Target: DUF6074 family protein, from the Rhizobium/Agrobacterium group.

Target sequence: MSNQLDFFALLEPTAKILPFPPRRLLSLIEGAAQRVHAATPADQPQTMLNEVGILMLRYLLNGIDEDTAYAQAMGYQSAVQAEIHRLKWSGRRPDPRGVA

Starting nanobody (VHH) sequence: QVQLQESGGGLVQPGSSLRLSCAASGFTFERFVMAWVRQAPGKGPEWVSSIGPFFSPIWYATSVKGRFSISRDNPSKTLYLQMNSLRPEDSAVYYCARVRVTRGSAEFDYRGQGTQVTVSS

Predicted starting complex, target first:
Amino acid sequence: MSNQLDFFALLEPTAKILPFPPRRLLSLIEGAAQRVHAATPADQPQTMLNEVGILMLRYLLNGIDEDTAYAQAMGYQSAVQAEIHRLKWSGRRPDPRGVA
Amino acid sequence: QVQLQESGGGLVQPGSSLRLSCAASGFTFERFVMAWVRQAPGKGPEWVSSIGPFFSPIWYATSVKGRFSISRDNPSKTLYLQMNSLRPEDSAVYYCARVRVTRGSAEFDYRGQGTQVTVSS
């Protein structure tokens, strides 16, 4: 079973596609960043595109027009990139045992 | 004016490969889900594969998964379908289609004139 979404299963009337409240969007950004960061460097560009593409599809399924959904997806990509940068710096924190 | 123009079809033997192309114009191609749909004589249209604006997600019909590969080149506004291990049942007119995704549905709101693929022994 692929992690790719079944095109027609996403479009079933009973699927609950909810607008993203701010807290949920932050959680999505953090999860996407962790998945991209965990991929090999060669796979990271495609992994990023997968995360952004899934988000854009969710907006379209909520009735958002293509232009608006695309703009939101680009903002999401930027936010995920910023979170990846934060994860890289988190892994370099000094050992705190040397301070009072 | 939305325009979609397919090419690359032909008459081939079983087991052969073909690559279909679709040139798009008149809309912001890079922002749309795009699809391939095929229609054999005497049958209704059959969805084959779709690809999202960011090259993902990618979907395949069960009958073609593992044999066909969809791709797109957004700068040149071109959609592709690489068809390998072709079978007689793949014989059809293949259409490039633009997808409009709405709540609970996906519809093909534009398609081209199609390109004929014939696989015969």

Every structure and outcome described here was computed, and none was measured.

## Variant 1: R31I and S105V

In the starting binder, numbered sequentially and used as the first reference, CDR1 residue R31 formed a salt bridge with target D67 and lay against Y70. S105 in CDR3 grazed target L11. The swaps gave a predicted loss, and the binder could not be placed reliably. Removing the arginine contacts may have contributed, but neither swap was tested alone.

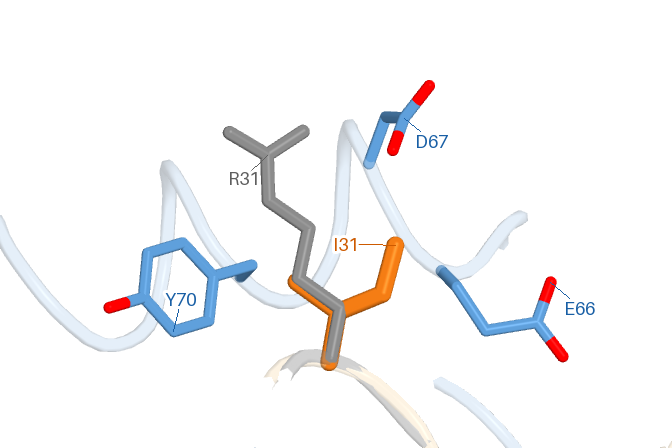
R31I overlaid on the reference pose near target E66, D67 and Y70, with the old side chain gray, the new one orange and target residues blue. Dashes in these pictures mark polar contacts in a single prediction; some don't hold up in repeat predictions, and the text doesn't count them.

## Variant 2: F54G

F54 in CDR2 rested on a helical target surface formed by V52, G53, M56, Y70, A73 and M74. Predicted binding was weaker with glycine, and no dependable pose emerged. Deleting the ring probably left this largely nonpolar patch uncovered.

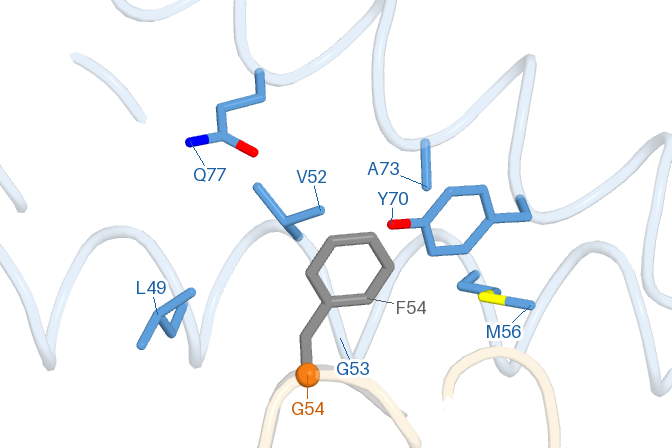
F54G overlaid on the reference pose, with target V52, G53, M56, Y70 and A73.

## Variant 3: S56M

The CDR2 residue S56 touched target N50 and hydrogen-bonded to it. Predicted affinity fell, and the binder's placement became uncertain. Methionine lacks the serine hydroxyl and may have been too long to sit so near the target helix.

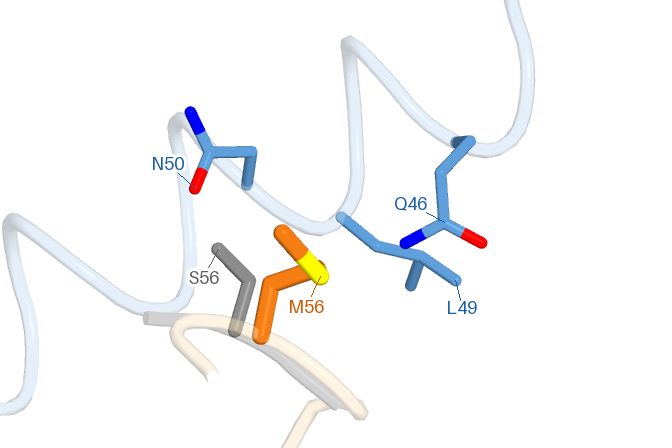
S56M beside target Q46, L49 and N50.

## Variant 4: S56I

The same serine, partner to target N50, was swapped for isoleucine. This was predicted to be damaging, and the modelled complex was unreliable. Losses with both a flexible and a branched side chain suggested that the site disfavored nonpolar bulk.

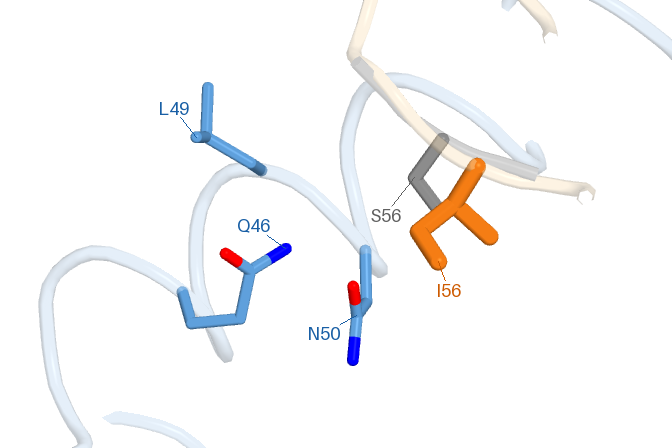
S56I beside target Q46, L49 and N50.

## Variant 5: V99L and A106V

In CDR3, V99 lightly contacted target F7 and E66, while A106 sat against target F7 and L11. The result was a predicted loss with no well-defined pose. Both swaps enlarged a side chain, so crowding near target F7 was a plausible cause.

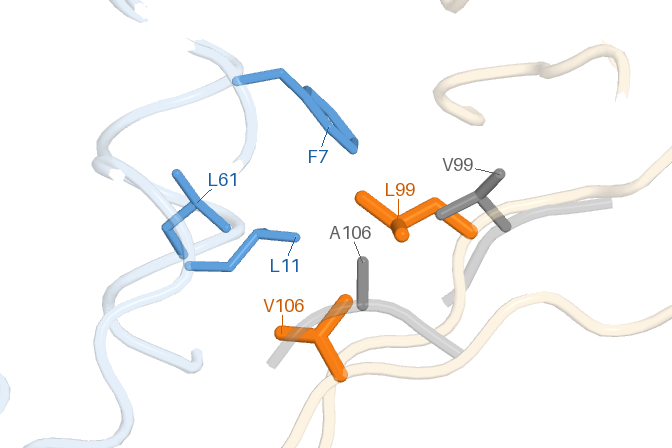
A106V and V99L with target F7, L11 and L61.

## Variant 6: W59I and A106V

W59 in CDR2 covered target F7, L10 and L57, and binder A106 met target F7 and L11. Predicted binding weakened, and new contacts could not be assigned. Isoleucine may have covered less of this nonpolar surface than tryptophan, although A106V, shared with the previous variant, could also have been responsible.

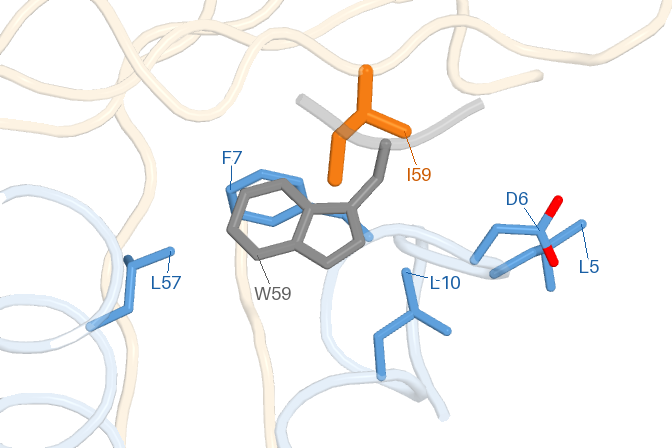
W59I with target F7, L10 and L57.

## Variant 7: R31Q and F55G

Binder R31 engaged target D67 and Y70, and F55 in CDR2 leaned on target L49. Predicted affinity fell, leaving the binding geometry unclear. The pair removed both a charge and an aromatic ring, and either could have mattered.

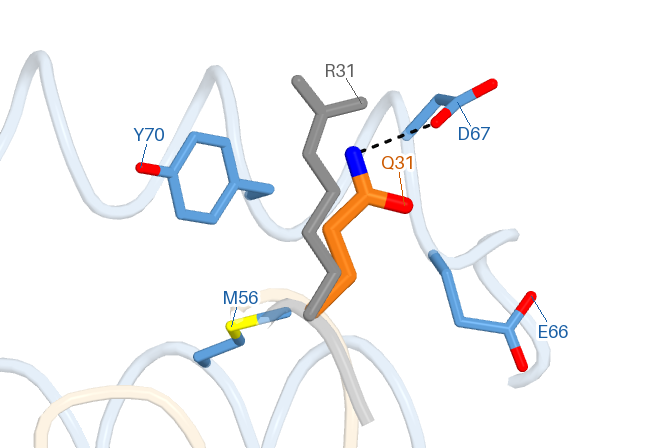
R31Q with target M56, E66, D67 and Y70.

## Variant 8: R100K

R100 in CDR3 formed a salt bridge with target E66. Lysine produced a predicted gain, and this variant replaced the starting design as the reference. K100 kept the salt bridge and also lay against E66, suggesting that its smaller charged group fitted more closely.

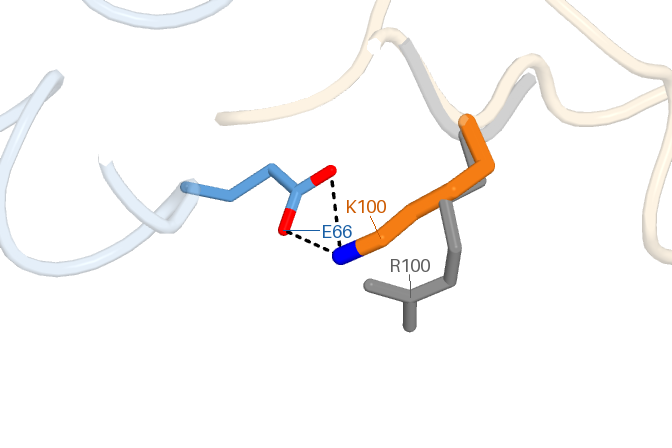
R100K beside target E66.

## Variant 9: E30L and F54E

E30 in CDR1 only brushed target Y70, whereas binder F54 occupied the patch around target L49, M56 and Y70. The predicted loss was large, and no credible pose was found. Burying a carboxylate among nonpolar groups is costly, which made F54E the likelier cause and agreed with F54G, though E30L could not be excluded.

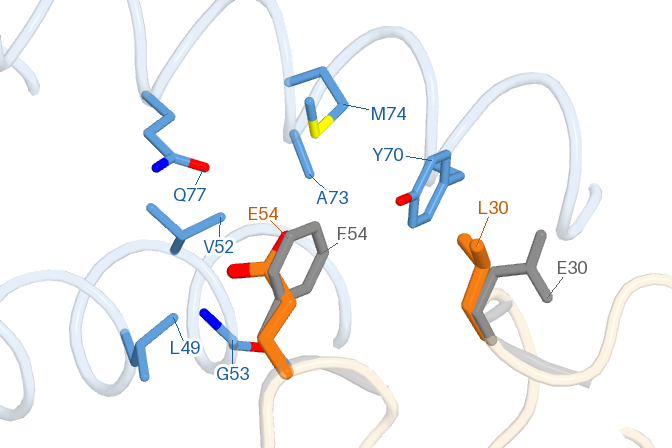
F54E and E30L overlaid on the reference pose, with target L49, V52, Y70, A73 and M74.

## Variant 10: G104D and S105M

These CDR3 residues made marginal contacts, G104 with target L61 and S105 with target F8. Predicted binding was much weaker, and the binder had no settled placement. Such light contacts did not explain the size of the loss; an altered loop shape was one possibility.

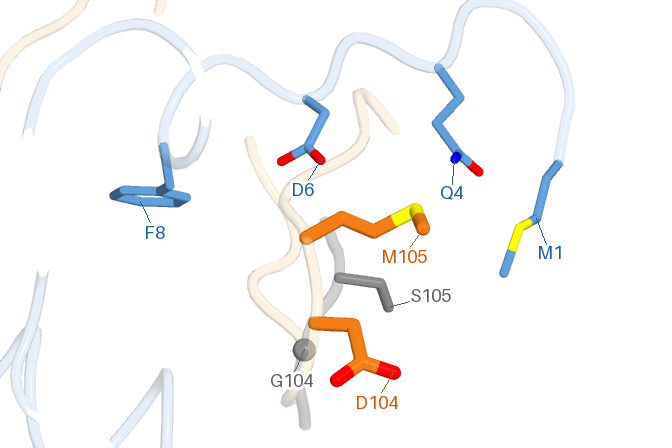
S105M and G104D with target M1, Q4, D6 and F8.

## Variant 11: R31M and P57A

Binder R31 still paired with target D67 and touched Y70, while P57 in CDR2 contacted target L57. Together the swaps were predicted to be advantageous, and both entered the reference.

M31 gave up the salt bridge and lay against target M56, E66 and Y70, while A57 only skimmed target N50 and L57. Target Y70 gained a contact with binder T28 and a hydrogen bond with binder E30. Binder P53 reached target L57, and K100 lost its close packing against target E66. A better CDR1 fit around Y70 may have outweighed the lost interactions, but the swaps were not separated.

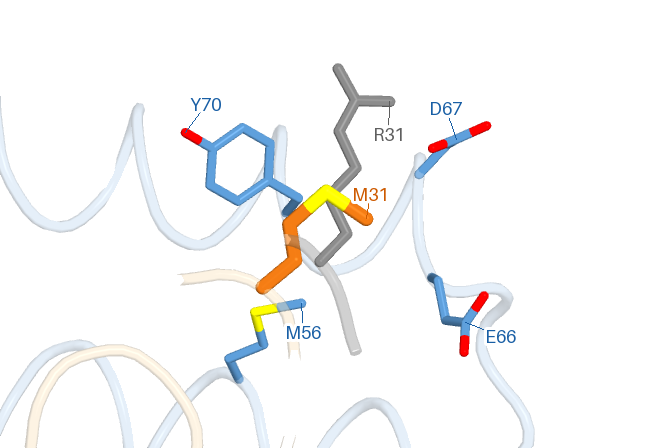
R31M with target M56, E66, D67 and Y70.

## Variant 12: S56G and A57P

Binder S56 now rested against target N50, G53 and I54, and A57 lay at the edge of contact with target N50 and L57. Predicted affinity rose sharply, making this variant the reference.

The G56 backbone hydrogen-bonded to target N50, and the restored P57 met target I54 and L57. Backbone hydrogen bonds also appeared from binder F55 to target L49 and from framework P45 to target N3, and binder V101 gained contact with target L57. Flexible glycine beside rigid proline may have let CDR2 settle closer to the helix, though the gain belonged to the pair.

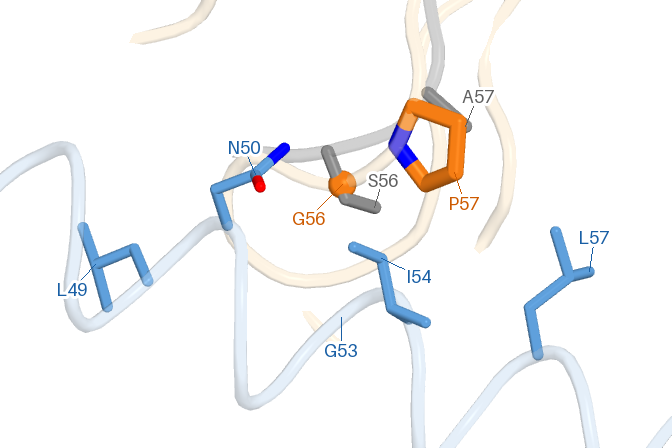
S56G and A57P with target L49, N50, G53, I54 and L57.

## Variant 13: F32N and R103W

F32 in CDR1 lay against target E66. R103 in CDR3 hydrogen-bonded to the backbone of target N62 and touched G63. The swaps brought a large predicted loss without a trustworthy pose. Loss of the phenyl ring, loss of the arginine hydrogen bond or the bulk of tryptophan could each have contributed.

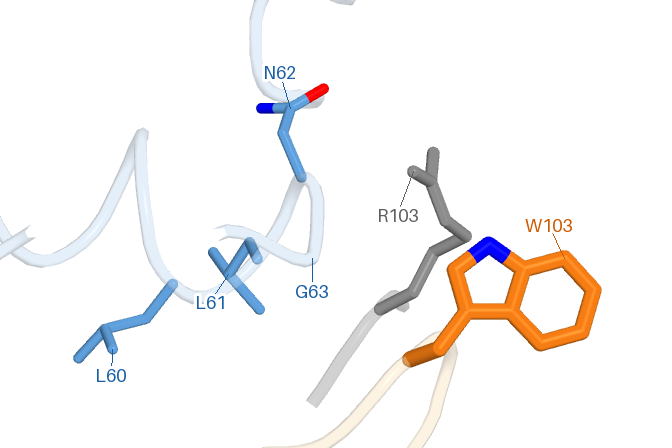
R103W overlaid on the reference pose, with target L60, L61, N62 and G63.

## Variant 14: S50V and P53A

Within CDR2, S50 contacted target F7 and P53 contacted target M56. Predicted affinity fell steeply, and the interface could not be defined. Valine may have crowded F7, or alanine may have loosened the turn that presented binder F54.

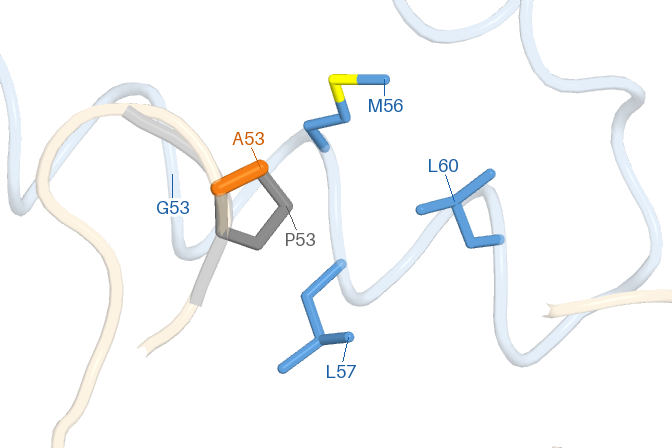
P53A overlaid on the reference pose, with target G53, M56, L57 and L60.

## Variant 15: P53R

Binder P53, resting on target M56, was next swapped alone. Arginine was predicted to be severely damaging and left the pose uncertain. A long, charged side chain probably suited this nonpolar surface poorly, and losing proline's backbone constraint may have hurt both here and in variant 14.

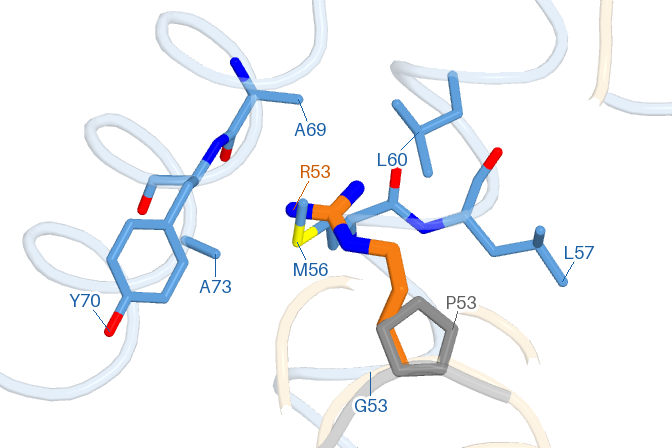
P53R overlaid on the reference pose, with target M56, L57, L60 and Y70.

## Variant 16: V101Y and R103Y

V101 in CDR3 nestled against target L57, L60 and L61, while binder R103 engaged target N62 and G63. Predicted binding was far weaker. Y101 still touched the same leucines, but Y103 made no consistent contact. Binder P45 and G104 lost their backbone hydrogen bonds to target N3 and L61, respectively, and binder F108 lost contact with target Q4. The rings may have displaced CDR3, compounding the loss of the bond to N62.

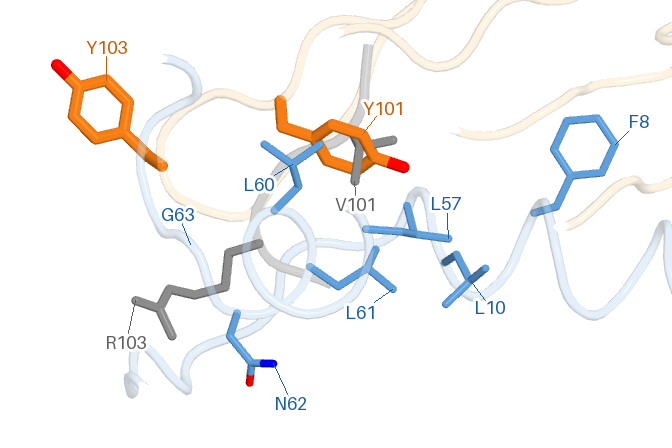
V101Y and R103Y with target L57, L60, L61, N62 and G63.

## Variant 17: G104N and S105R

Binder G104 shared a backbone hydrogen bond with target L61, and S105 had no stable partner. The swaps were predicted to be tolerated, with essentially no change, and were not carried forward. N104 preserved the backbone bond, so glycine was not required for it. R105 added a hydrogen bond to target Q4, perhaps offset by loss of the bond between binder P45 and target N3.

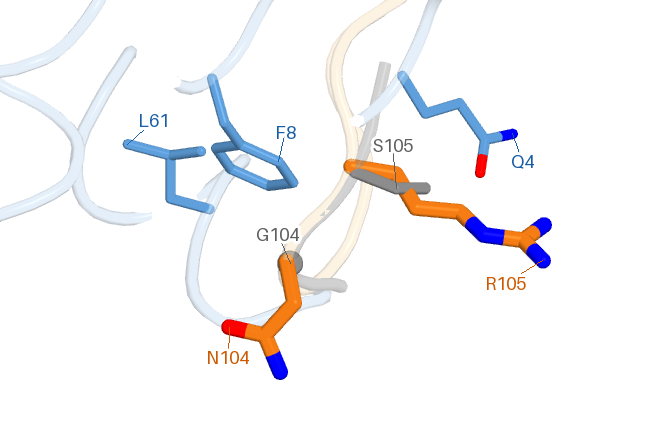
G104N and S105R with target Q4, F8 and L61.

## Variant 18: G56T and W59Y

The backbone of binder G56 bonded to target N50, and W59 spanned target F7, L10, L11 and L57. A large predicted loss followed, with no reliable arrangement of the complex. Threonine may have crowded the helix, as inferred for other bulky residues at position 56, while tyrosine may have covered less surface than tryptophan.

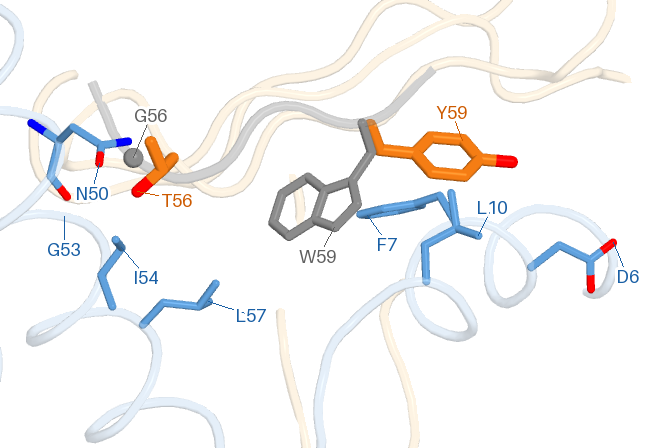
W59Y and G56T overlaid on the reference pose, with target F7, L10, N50, I54 and L57.

## The final design and the target's preferences

Variant 12 was the best overall, differing from the start by R31M, S56G and R100K. Its predicted binding was far stronger than that of the starting design, and its interface was modelled with moderate confidence.

Final sequence: QVQLQESGGGLVQPGSSLRLSCAASGFTFEMFVMAWVRQAPGKGPEWVSSIGPFFGPIWYATSVKGRFSISRDNPSKTLYLQMNSLRPEDSAVYYCARVKVTRGSAEFDYRGQGTQVTVSS

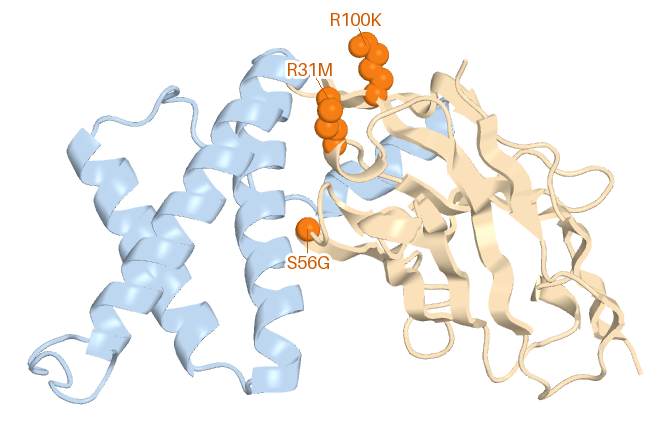
The final complex, with the target pale blue, the binder pale orange and side chains that differ from the start as orange spheres.

The predictions favored nonpolar coverage of the target helices: aromatic F54 on the patch around target M56 and Y70, proline at binder position 53, W59 across target F7, L10, L11 and L57, and compact V101 against target L57, L60 and L61. Single swaps supported F54 and P53, whereas the evidence for W59 and V101 came from pairs. Also favored, within paired swaps, were methionine at binder position 31 near target Y70 and a glycine-proline pair at 56 and 57 near target N50.

Among polar contacts, the predictions preferred lysine to arginine at binder position 100, opposite target E66. The best design also kept hydrogen bonds from R103 and G104 to the target backbone at N62 and L61. The predictions argued against removing the ring at binder position 54, adding bulk at 56 or placing arginine at 53. Less directly, they disfavored a charge at 54, aromatic residues at 103 and larger side chains at 99 and 106.